# Side-chain preferences of a minibinder against a DNA alkylation repair enzyme

A tryptophan set among charged residues and tyrosines is the most distinctive feature of the site considered here. It belongs to a DNA alkylation repair enzyme from the Bacteroidota/Chlorobiota group, the target of a 67-residue helical minibinder. All structures and outcomes below are computed rather than measured.

Target sequence: MLILLTWFQEAEKAADQAQQKKIYQLYLQNSTRVNNWDLVDLTAPGIVGAYLLAHPEEKKLLNTLVLSKNLWQQRIAMLATYPFIKVGQLSVALDVAQKLLFHPHDLMHKAVGWMLREVGKVDENVLLEFLRSHYQELPRTTLRYAIERFPEQQRKQLLLGNFT

Starting binder sequence: SAEEVYERIESLFGVAAYLFDSLEEAVDYAKQLFERYIDEIDDEEEKKEFEEKMVEIIKEQMEKLKQ

Predicted structure:
Amino acid sequence: MLILLTWFQEAEKAADQAQQKKIYQLYLQNSTRVNNWDLVDLTAPGIVGAYLLAHPEEKKLLNTLVLSKNLWQQRIAMLATYPFIKVGQLSVALDVAQKLLFHPHDLMHKAVGWMLREVGKVDENVLLEFLRSHYQELPRTTLRYAIERFPEQQRKQLLLGNFT
Amino acid sequence: SAEEVYERIESLFGVAAYLFDSLEEAVDYAKQLFERYIDEIDDEEEKKEFEEKMVEIIKEQMEKLKQ
């Protein structure tokens, strides 16, 4: 997995679109065999996120990953939104997060909460509106992760559902 | 062990450091990545030493990319 990230970086530096696509497809083909989340958490943004940011017509892949029965492909979908958040394309991250809110697995509660926290670093009001709109659906772990950087008094209010 | 975690940090960020625009961004990402390990350190001085070493390792990997 890390070798694929290195090769993708080299293809980006060379402006080799065909090689970028080949590495992206090979990564996705092998994504069903992943069982190590620290590799996923770096390769998902570095390969999938980077590729989709450069090829917005292929963003539908995120929906395919979200609908997968494979936990790691679902985590890839959420973490691939990190480069989009960094450039201010917050709706991409929020759309994926919304689709994953009802996921039963704690690893997904944490991944969604983590990326929502990143959204809040870019635009706090966008984060607060999302949390307000989905308060009754949010797993408690997701909410705690998303608001971690708020002051303690504000965190207590947000946990109680007060988003004013 | 702490040394096994340090080696993992070095390996991962030796490849992925280009993903981050600053040391602060990379360190924030690493703290989340290793949150479970960091949260299990009971002694506050030991936790501080671990986090300082993590910053040093990531900084070194990011500096290598600029060469």

Each variant makes one substitution in the incumbent, the best binder so far, and is compared with it.

## 1. A to L at position 16

A16, in the binder's first helix, rests against target L42. With leucine here, predicted binding falls sharply, and the starting design remains the incumbent. No reliable complex emerges, which suggests that the space beside L42 cannot take the larger side chain.

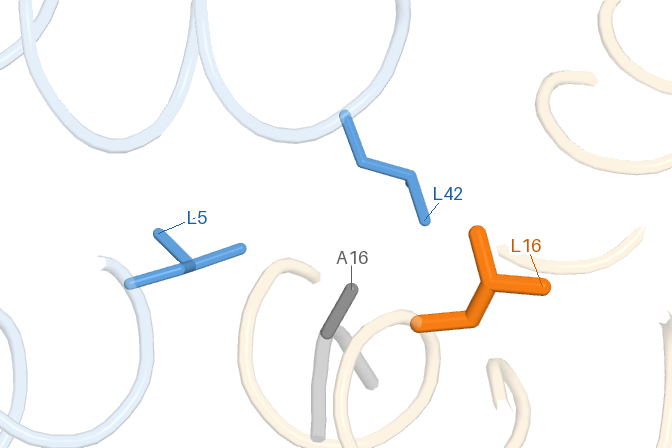
A to L at position 16 near target L5 and L42, with the old side chain gray, the new one orange and target residues blue. Each close-up shows one of several predicted models, with close polar atoms joined by dashes; the text follows the consensus of the predictions, so the two can differ.

## 2. E to Q at position 25

Binder E25, in the second helix, hydrogen-bonds to target Y82 and lies against target K86, forming a salt bridge. Glutamine is predicted to be highly detrimental to binding. The variant cannot be placed with confidence. Since glutamine has nearly the same shape, the missing negative charge is the likely cause.

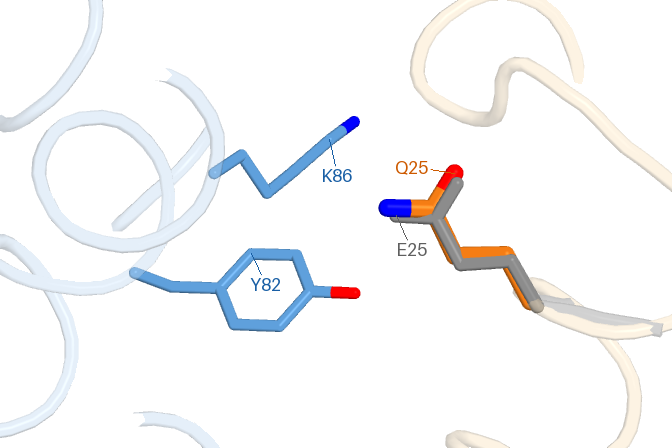
E to Q at position 25, overlaid on the incumbent's pose, with target Y82 and K86.

## 3. L to Y at position 65

L65, in the binder's third helix, has no consistent contact with the target. With tyrosine, the interaction is expected to be essentially unaffected, and leucine stays. Y65 reaches target K13, while the backbone of binder V15 loses its hydrogen bond to target Q9. The two changes may offset each other.

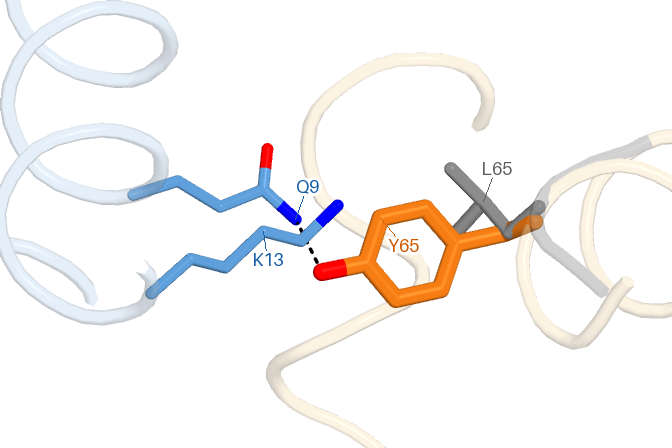
L to Y at position 65, with target Q9 and K13.

## 4. Y to A at position 29

Binder Y29, in the second helix, sits among target D41, L42, Y82 and W114 and hydrogen-bonds to the backbone of D41. If the binder takes on alanine, its modelled engagement is severely impaired. No dependable binding mode remains, presumably because a methyl group replaces neither the ring's broad surface nor its hydroxyl.

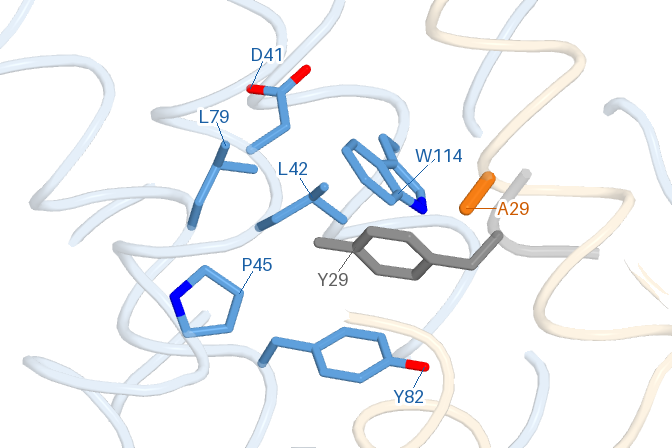
Y to A at position 29, with target D41, L42, Y82 and W114.

## 5. Y to Q at position 29

Glutamine now replaces the same tyrosine, between target D41 and W114. The predicted association is far weaker than in the incumbent, and again the complex is uncertain. Glutamine can donate a hydrogen bond, so polarity alone appears insufficient without an aromatic ring to fill the site.

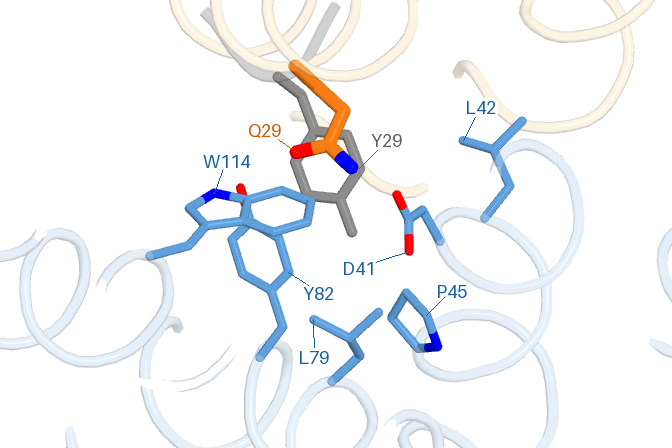
Y to Q at position 29, with target D41, L42, Y82 and W114.

## 6. E to S at position 40

Binder E40 lies in the second helix and makes no lasting contact with the target. With serine, the complex is predicted to form much less readily. No trustworthy pose is obtained, and the contacts do not explain why. Serine's lower preference for helices or the change in net charge might contribute.

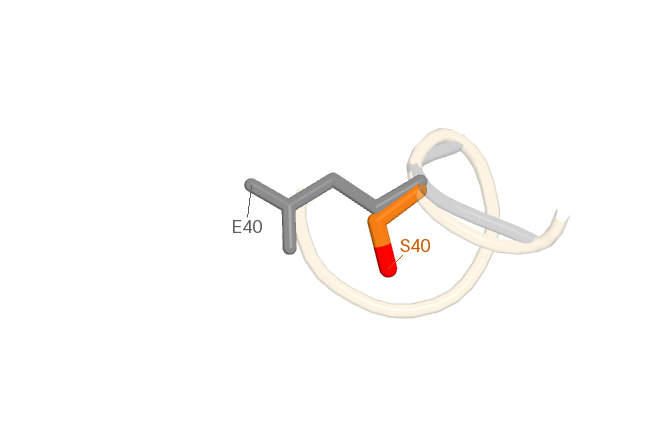
E to S at position 40, overlaid on the incumbent's pose, with no target residue near enough to draw.

## 7. Y to W at position 29

Tryptophan puts a larger ring where binder Y29 meets target D41, L42, Y82 and W114. Computed binding goes down, so the starting design still stands.

W29 keeps the hydrogen bond to the D41 backbone and the contacts with Y82 and W114. It adds target M115 but no longer packs against D41 or L42, and binder F20 also loses L42. An aromatic hydrogen-bond donor seems to preserve the binding mode, although this one probably fits less well.

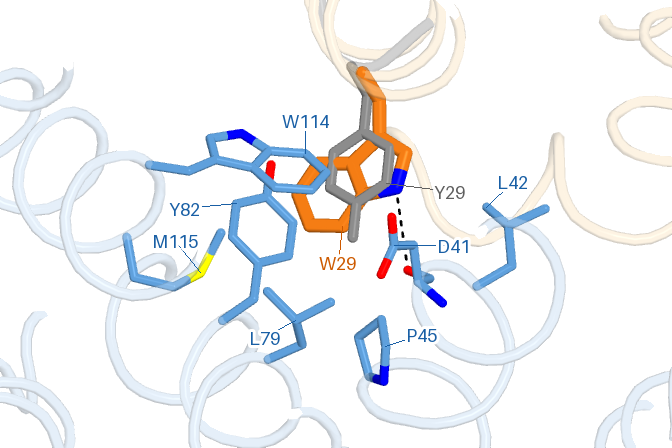
Y to W at position 29, with target D41, L42, Y82, W114 and M115.

## 8. Q to V at position 32

Binder Q32, in the second helix, lies against target W114 and hydrogen-bonds to target R117. Valine is predicted to benefit binding, and this variant becomes the incumbent.

V32 keeps the contact with W114 but gives up the hydrogen bond. Binder E35 now packs against target Y145, while binder D28 loses its salt bridge to target R149. A compact nonpolar group beside the indole may be worth more than these polar links, which must compete with water.

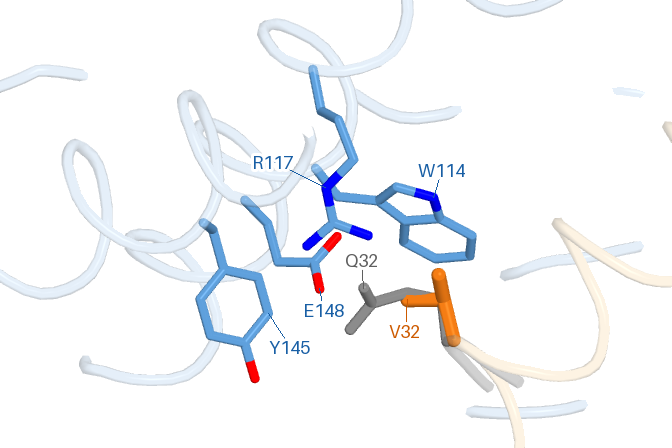
Q to V at position 32, with target W114, R117, Y145 and E148.

## 9. E to L at position 25

Leucine replaces the binder glutamate that links target Y82 and K86. The modelled interaction is strongly disfavoured, and no convincing complex results. Leucine can form neither the side-chain hydrogen bond nor the salt bridge. Together with the glutamine variant, this points to a need for the carboxylate.

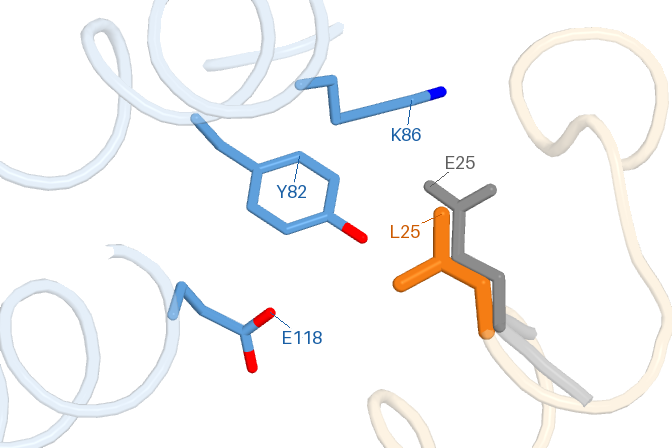
E to L at position 25, overlaid on the incumbent's pose, with target Y82, K86 and E118.

## 10. L to K at position 12

Binder L12, in the first helix, touches target L2, D38 and L42. If it becomes lysine, engagement is expected to be impaired.

K12 forms a salt bridge with D38 and retains L42, but leaves L2. Binder V15, F20 and Y29 also lose packing against target L2, L42 and D41, respectively. The new ion pair apparently does not repay the cost of putting a charge in a partly hydrophobic patch.

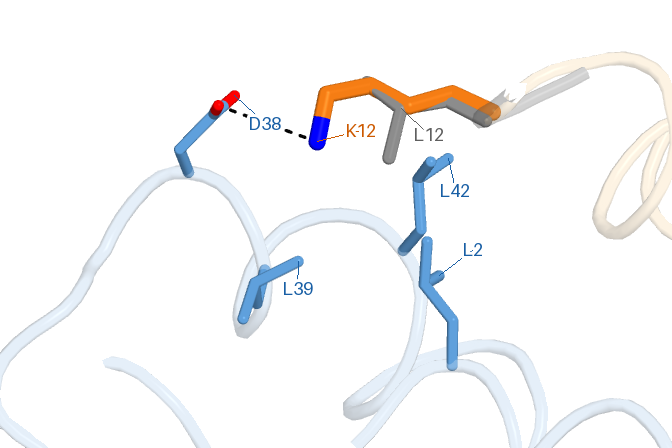
L to K at position 12, with target L2, D38, L39 and L42.

## 11. V to A at position 15

Binder V15, in the first helix, contacts target L2, L5 and T6, and its backbone hydrogen-bonds to target Q9. With alanine, the predicted association is stronger than in the incumbent, and A15 is carried forward alongside V32.

Alanine touches the same three residues. Its own bond to Q9 disappears, but the backbones of binder G14, A17 and Y18 now engage that glutamine. The smaller side chain probably lets the helix settle so that its main chain meets Q9.

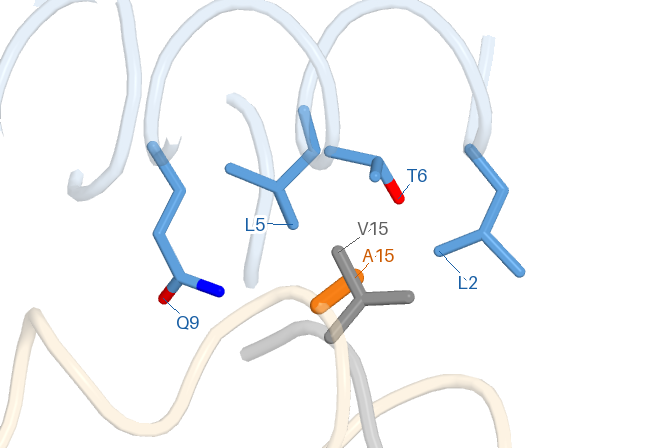
V to A at position 15, with target L2, L5, T6 and Q9.

## 12. A to S at position 15

Serine adds a hydroxyl to the binder alanine facing target L2, L5 and T6. The complex is predicted to form less readily.

S15 keeps L2, hydrogen-bonds to T6 and reaches target Q9 through its backbone. It loses L5, however, and binder G14 and Y18 lose their backbone bonds to Q9. Small size alone seems insufficient, with a methyl group better suited to the neighbouring leucines.

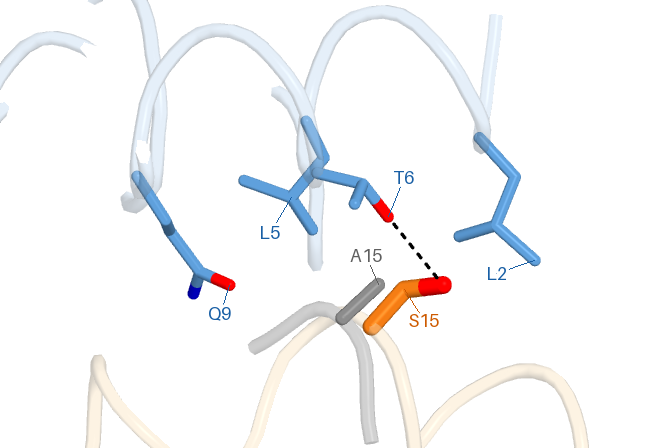
A to S at position 15, with target L2, L5, T6 and Q9.

## 13. A to L at position 15

Leucine brings more hydrophobic bulk to the same spot beside target L2, L5 and T6. Computed binding drops steeply.

L15 touches only L2 of the three. Its backbone bonds to target Q9, while those of binder G14, A17 and Y18 no longer do. This resembles the arrangement with valine and suggests that larger side chains prop the helix away from the target.

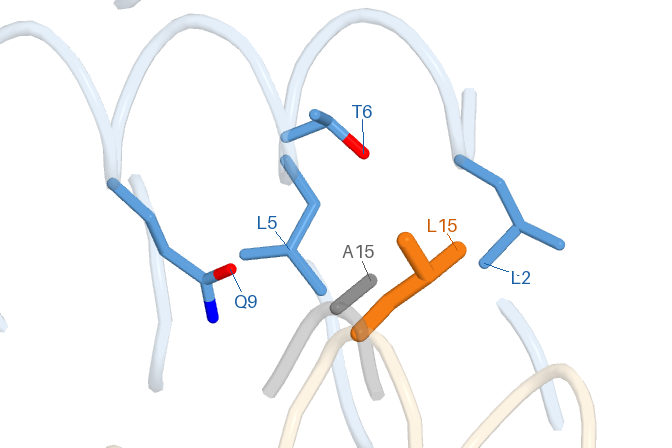
A to L at position 15, with target L2, L5, T6 and Q9.

## 14. L to F at position 12

In the incumbent, binder L12 rests on target D38 and L42. Phenylalanine is predicted to be very detrimental to binding.

The ring keeps both contacts and adds target L2 and L39, but binder A15 loses target T6, and binder G14 and A17 lose their bonds to target Q9. The extra local packing may come at the expense of how the rest of the helix sits.

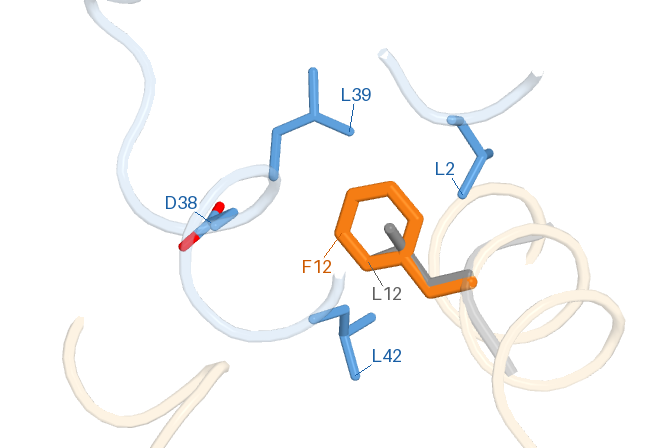
L to F at position 12, with target L2, D38, L39 and L42.

## 15. G to H at position 14

Binder G14 meets the target through a backbone hydrogen bond to Q9. With histidine, the interaction is expected to be heavily disfavoured. The pose is too uncertain for contacts to be assigned. Glycine permits close packing and unusual backbone angles, either of which could matter here.

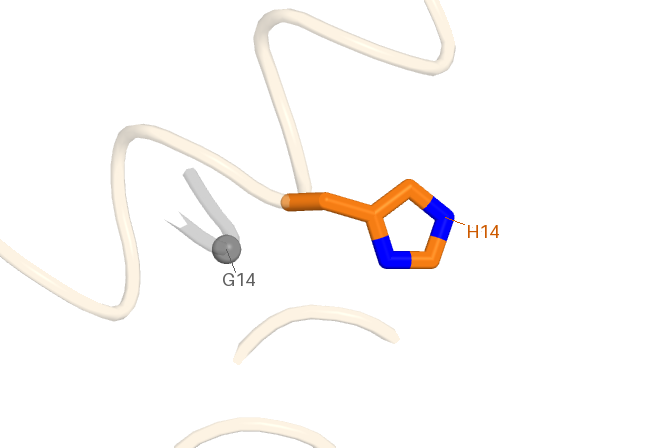
G to H at position 14, with no target residue near enough to draw.

## 16. V to I at position 32

Isoleucine adds one carbon to the binder valine that lies against target W114. With this substitution, modelled engagement is greatly impaired.

I32 still touches W114, and the losses appear in the first helix: binder G14 and A17 release target Q9, and binder A15 leaves target T6. The added bulk may tilt the whole binder, although the local contact does not explain so large an effect.

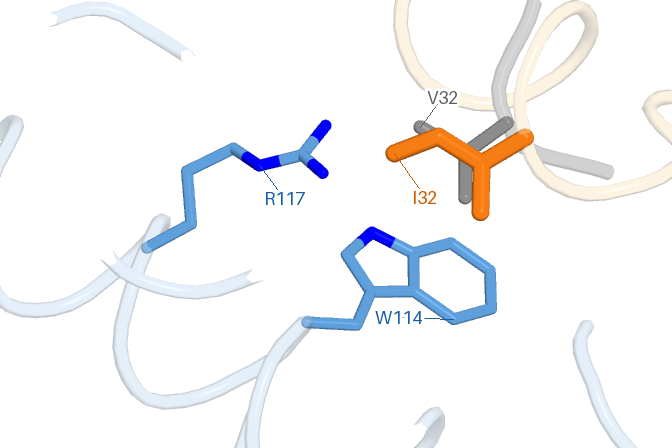
V to I at position 32, with target W114 and R117.

## 17. L to Y at position 65

With A15 and V32 in place, binder L65 touches target Q9 and hydrogen-bonds through its backbone to target K13. In the tyrosine variant, predicted binding is stronger, and Y65 joins the incumbent.

Y65 makes the same contacts as leucine. The gains appear at binder Y18, which now lies against target L5 and F8 and hydrogen-bonds to the backbone of target G46, while binder A15 loses target L2. Y65 may therefore help to position Y18. The same substitution is neutral in variant 3, so its value appears to depend on one or both of the intervening changes.

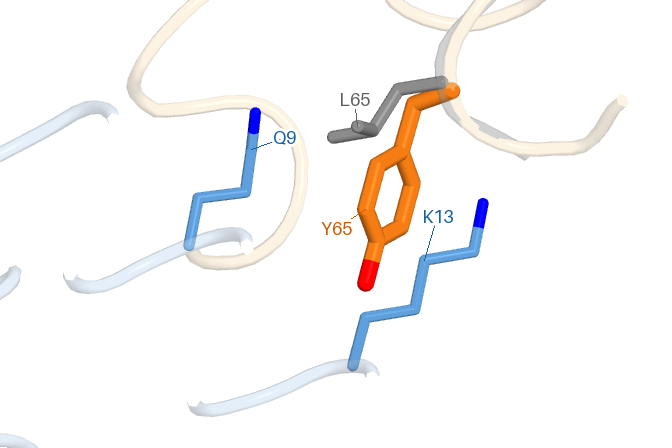
L to Y at position 65, with target Q9 and K13.

## 18. L to N at position 33

Binder L33, in the second helix, covers target D38, D41 and L42. With asparagine, the complex is expected to form far less readily.

N33 hydrogen-bonds to D41 and the backbone of D38 but loses L42. Binder A17 and Y18 also lose their bonds to target Q9. Despite the nearby aspartates, this position seems to need hydrophobic cover more than polar partners.

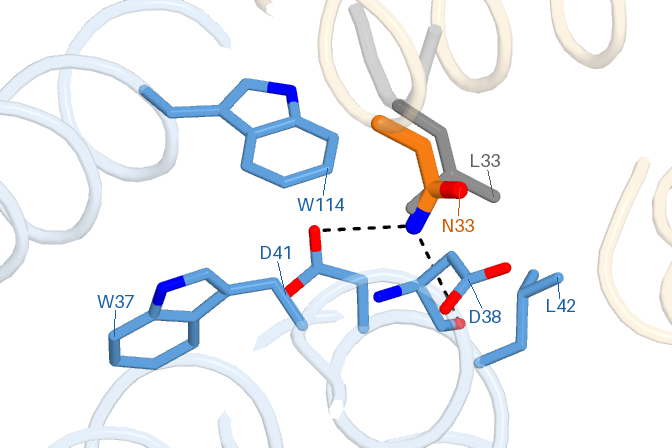
L to N at position 33, with target W37, D38, D41, L42 and W114.

## 19. Y to W at position 29

Binder Y29 still contacts target D41, L42, Y82 and W114 when tryptophan is introduced in this background. Predicted binding goes down, and tyrosine is retained.

W29 keeps the bond to the D41 backbone but exchanges packing against D41 and L42 for target P45 and M115. Binder Y18 loses its contacts with target L5 and F8 and its hydrogen bond to target G46. As in variant 7, the larger ring probably displaces other parts of the interface.

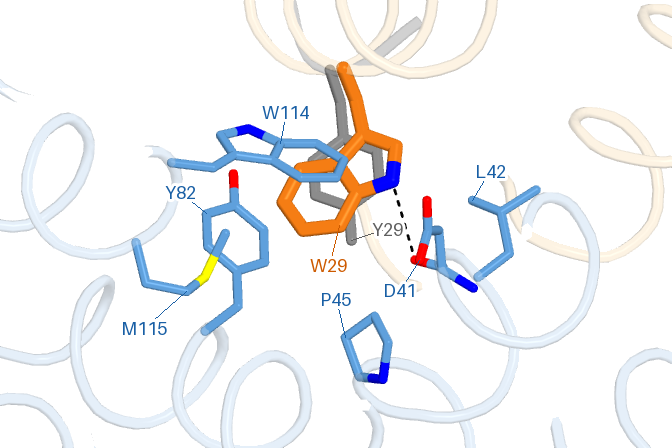
Y to W at position 29, with target D41, L42, P45, Y82, W114 and M115.

## The resulting design and the target's preferences

The best design overall combines V to A at position 15, Q to V at position 32 and L to Y at position 65. It is predicted to bind far better than the starting design, and its interface is modelled with confidence.

Final binder sequence: SAEEVYERIESLFGAAAYLFDSLEEAVDYAKVLFERYIDEIDDEEEKKEFEEKMVEIIKEQMEKYKQ

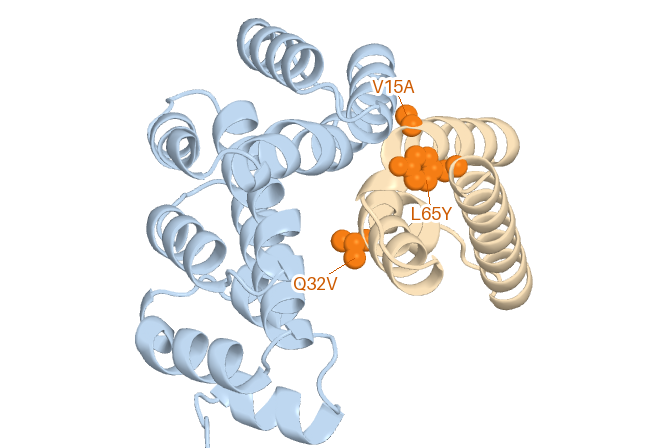
The whole final complex, with the target pale blue, the binder pale orange and the side chains that differ from the start as orange spheres.

On the binder's second helix, the predictions favour tyrosine at position 29, spanning the target surface from D41 to W114, and glutamate at position 25, paired with target Y82 and K86. Beside these they favour nonpolar residues of a particular size: valine at position 32 against target W114, and leucine at position 33 over target L42.

On the first helix, they favour leucine at position 12, followed by glycine at 14 and alanines at 15 and 16, which probably let the backbone approach target Q9. In that setting, tyrosine at position 65 accompanies fuller packing of binder Y18. Salt bridges from binder R8 to target D38 and from binder D21 to target K86 also appear in the model, though no variant tests them.

The predictions disfavour added bulk on the first helix's contact face or beside target W114, loss of the charge at position 25 or the ring at 29, and polar replacements at 12, 15 and 33, even where these form new bonds. They also favour keeping glutamate over serine at position 40, away from the interface. Overall, they reward side chains that let both helices sit against the target at once.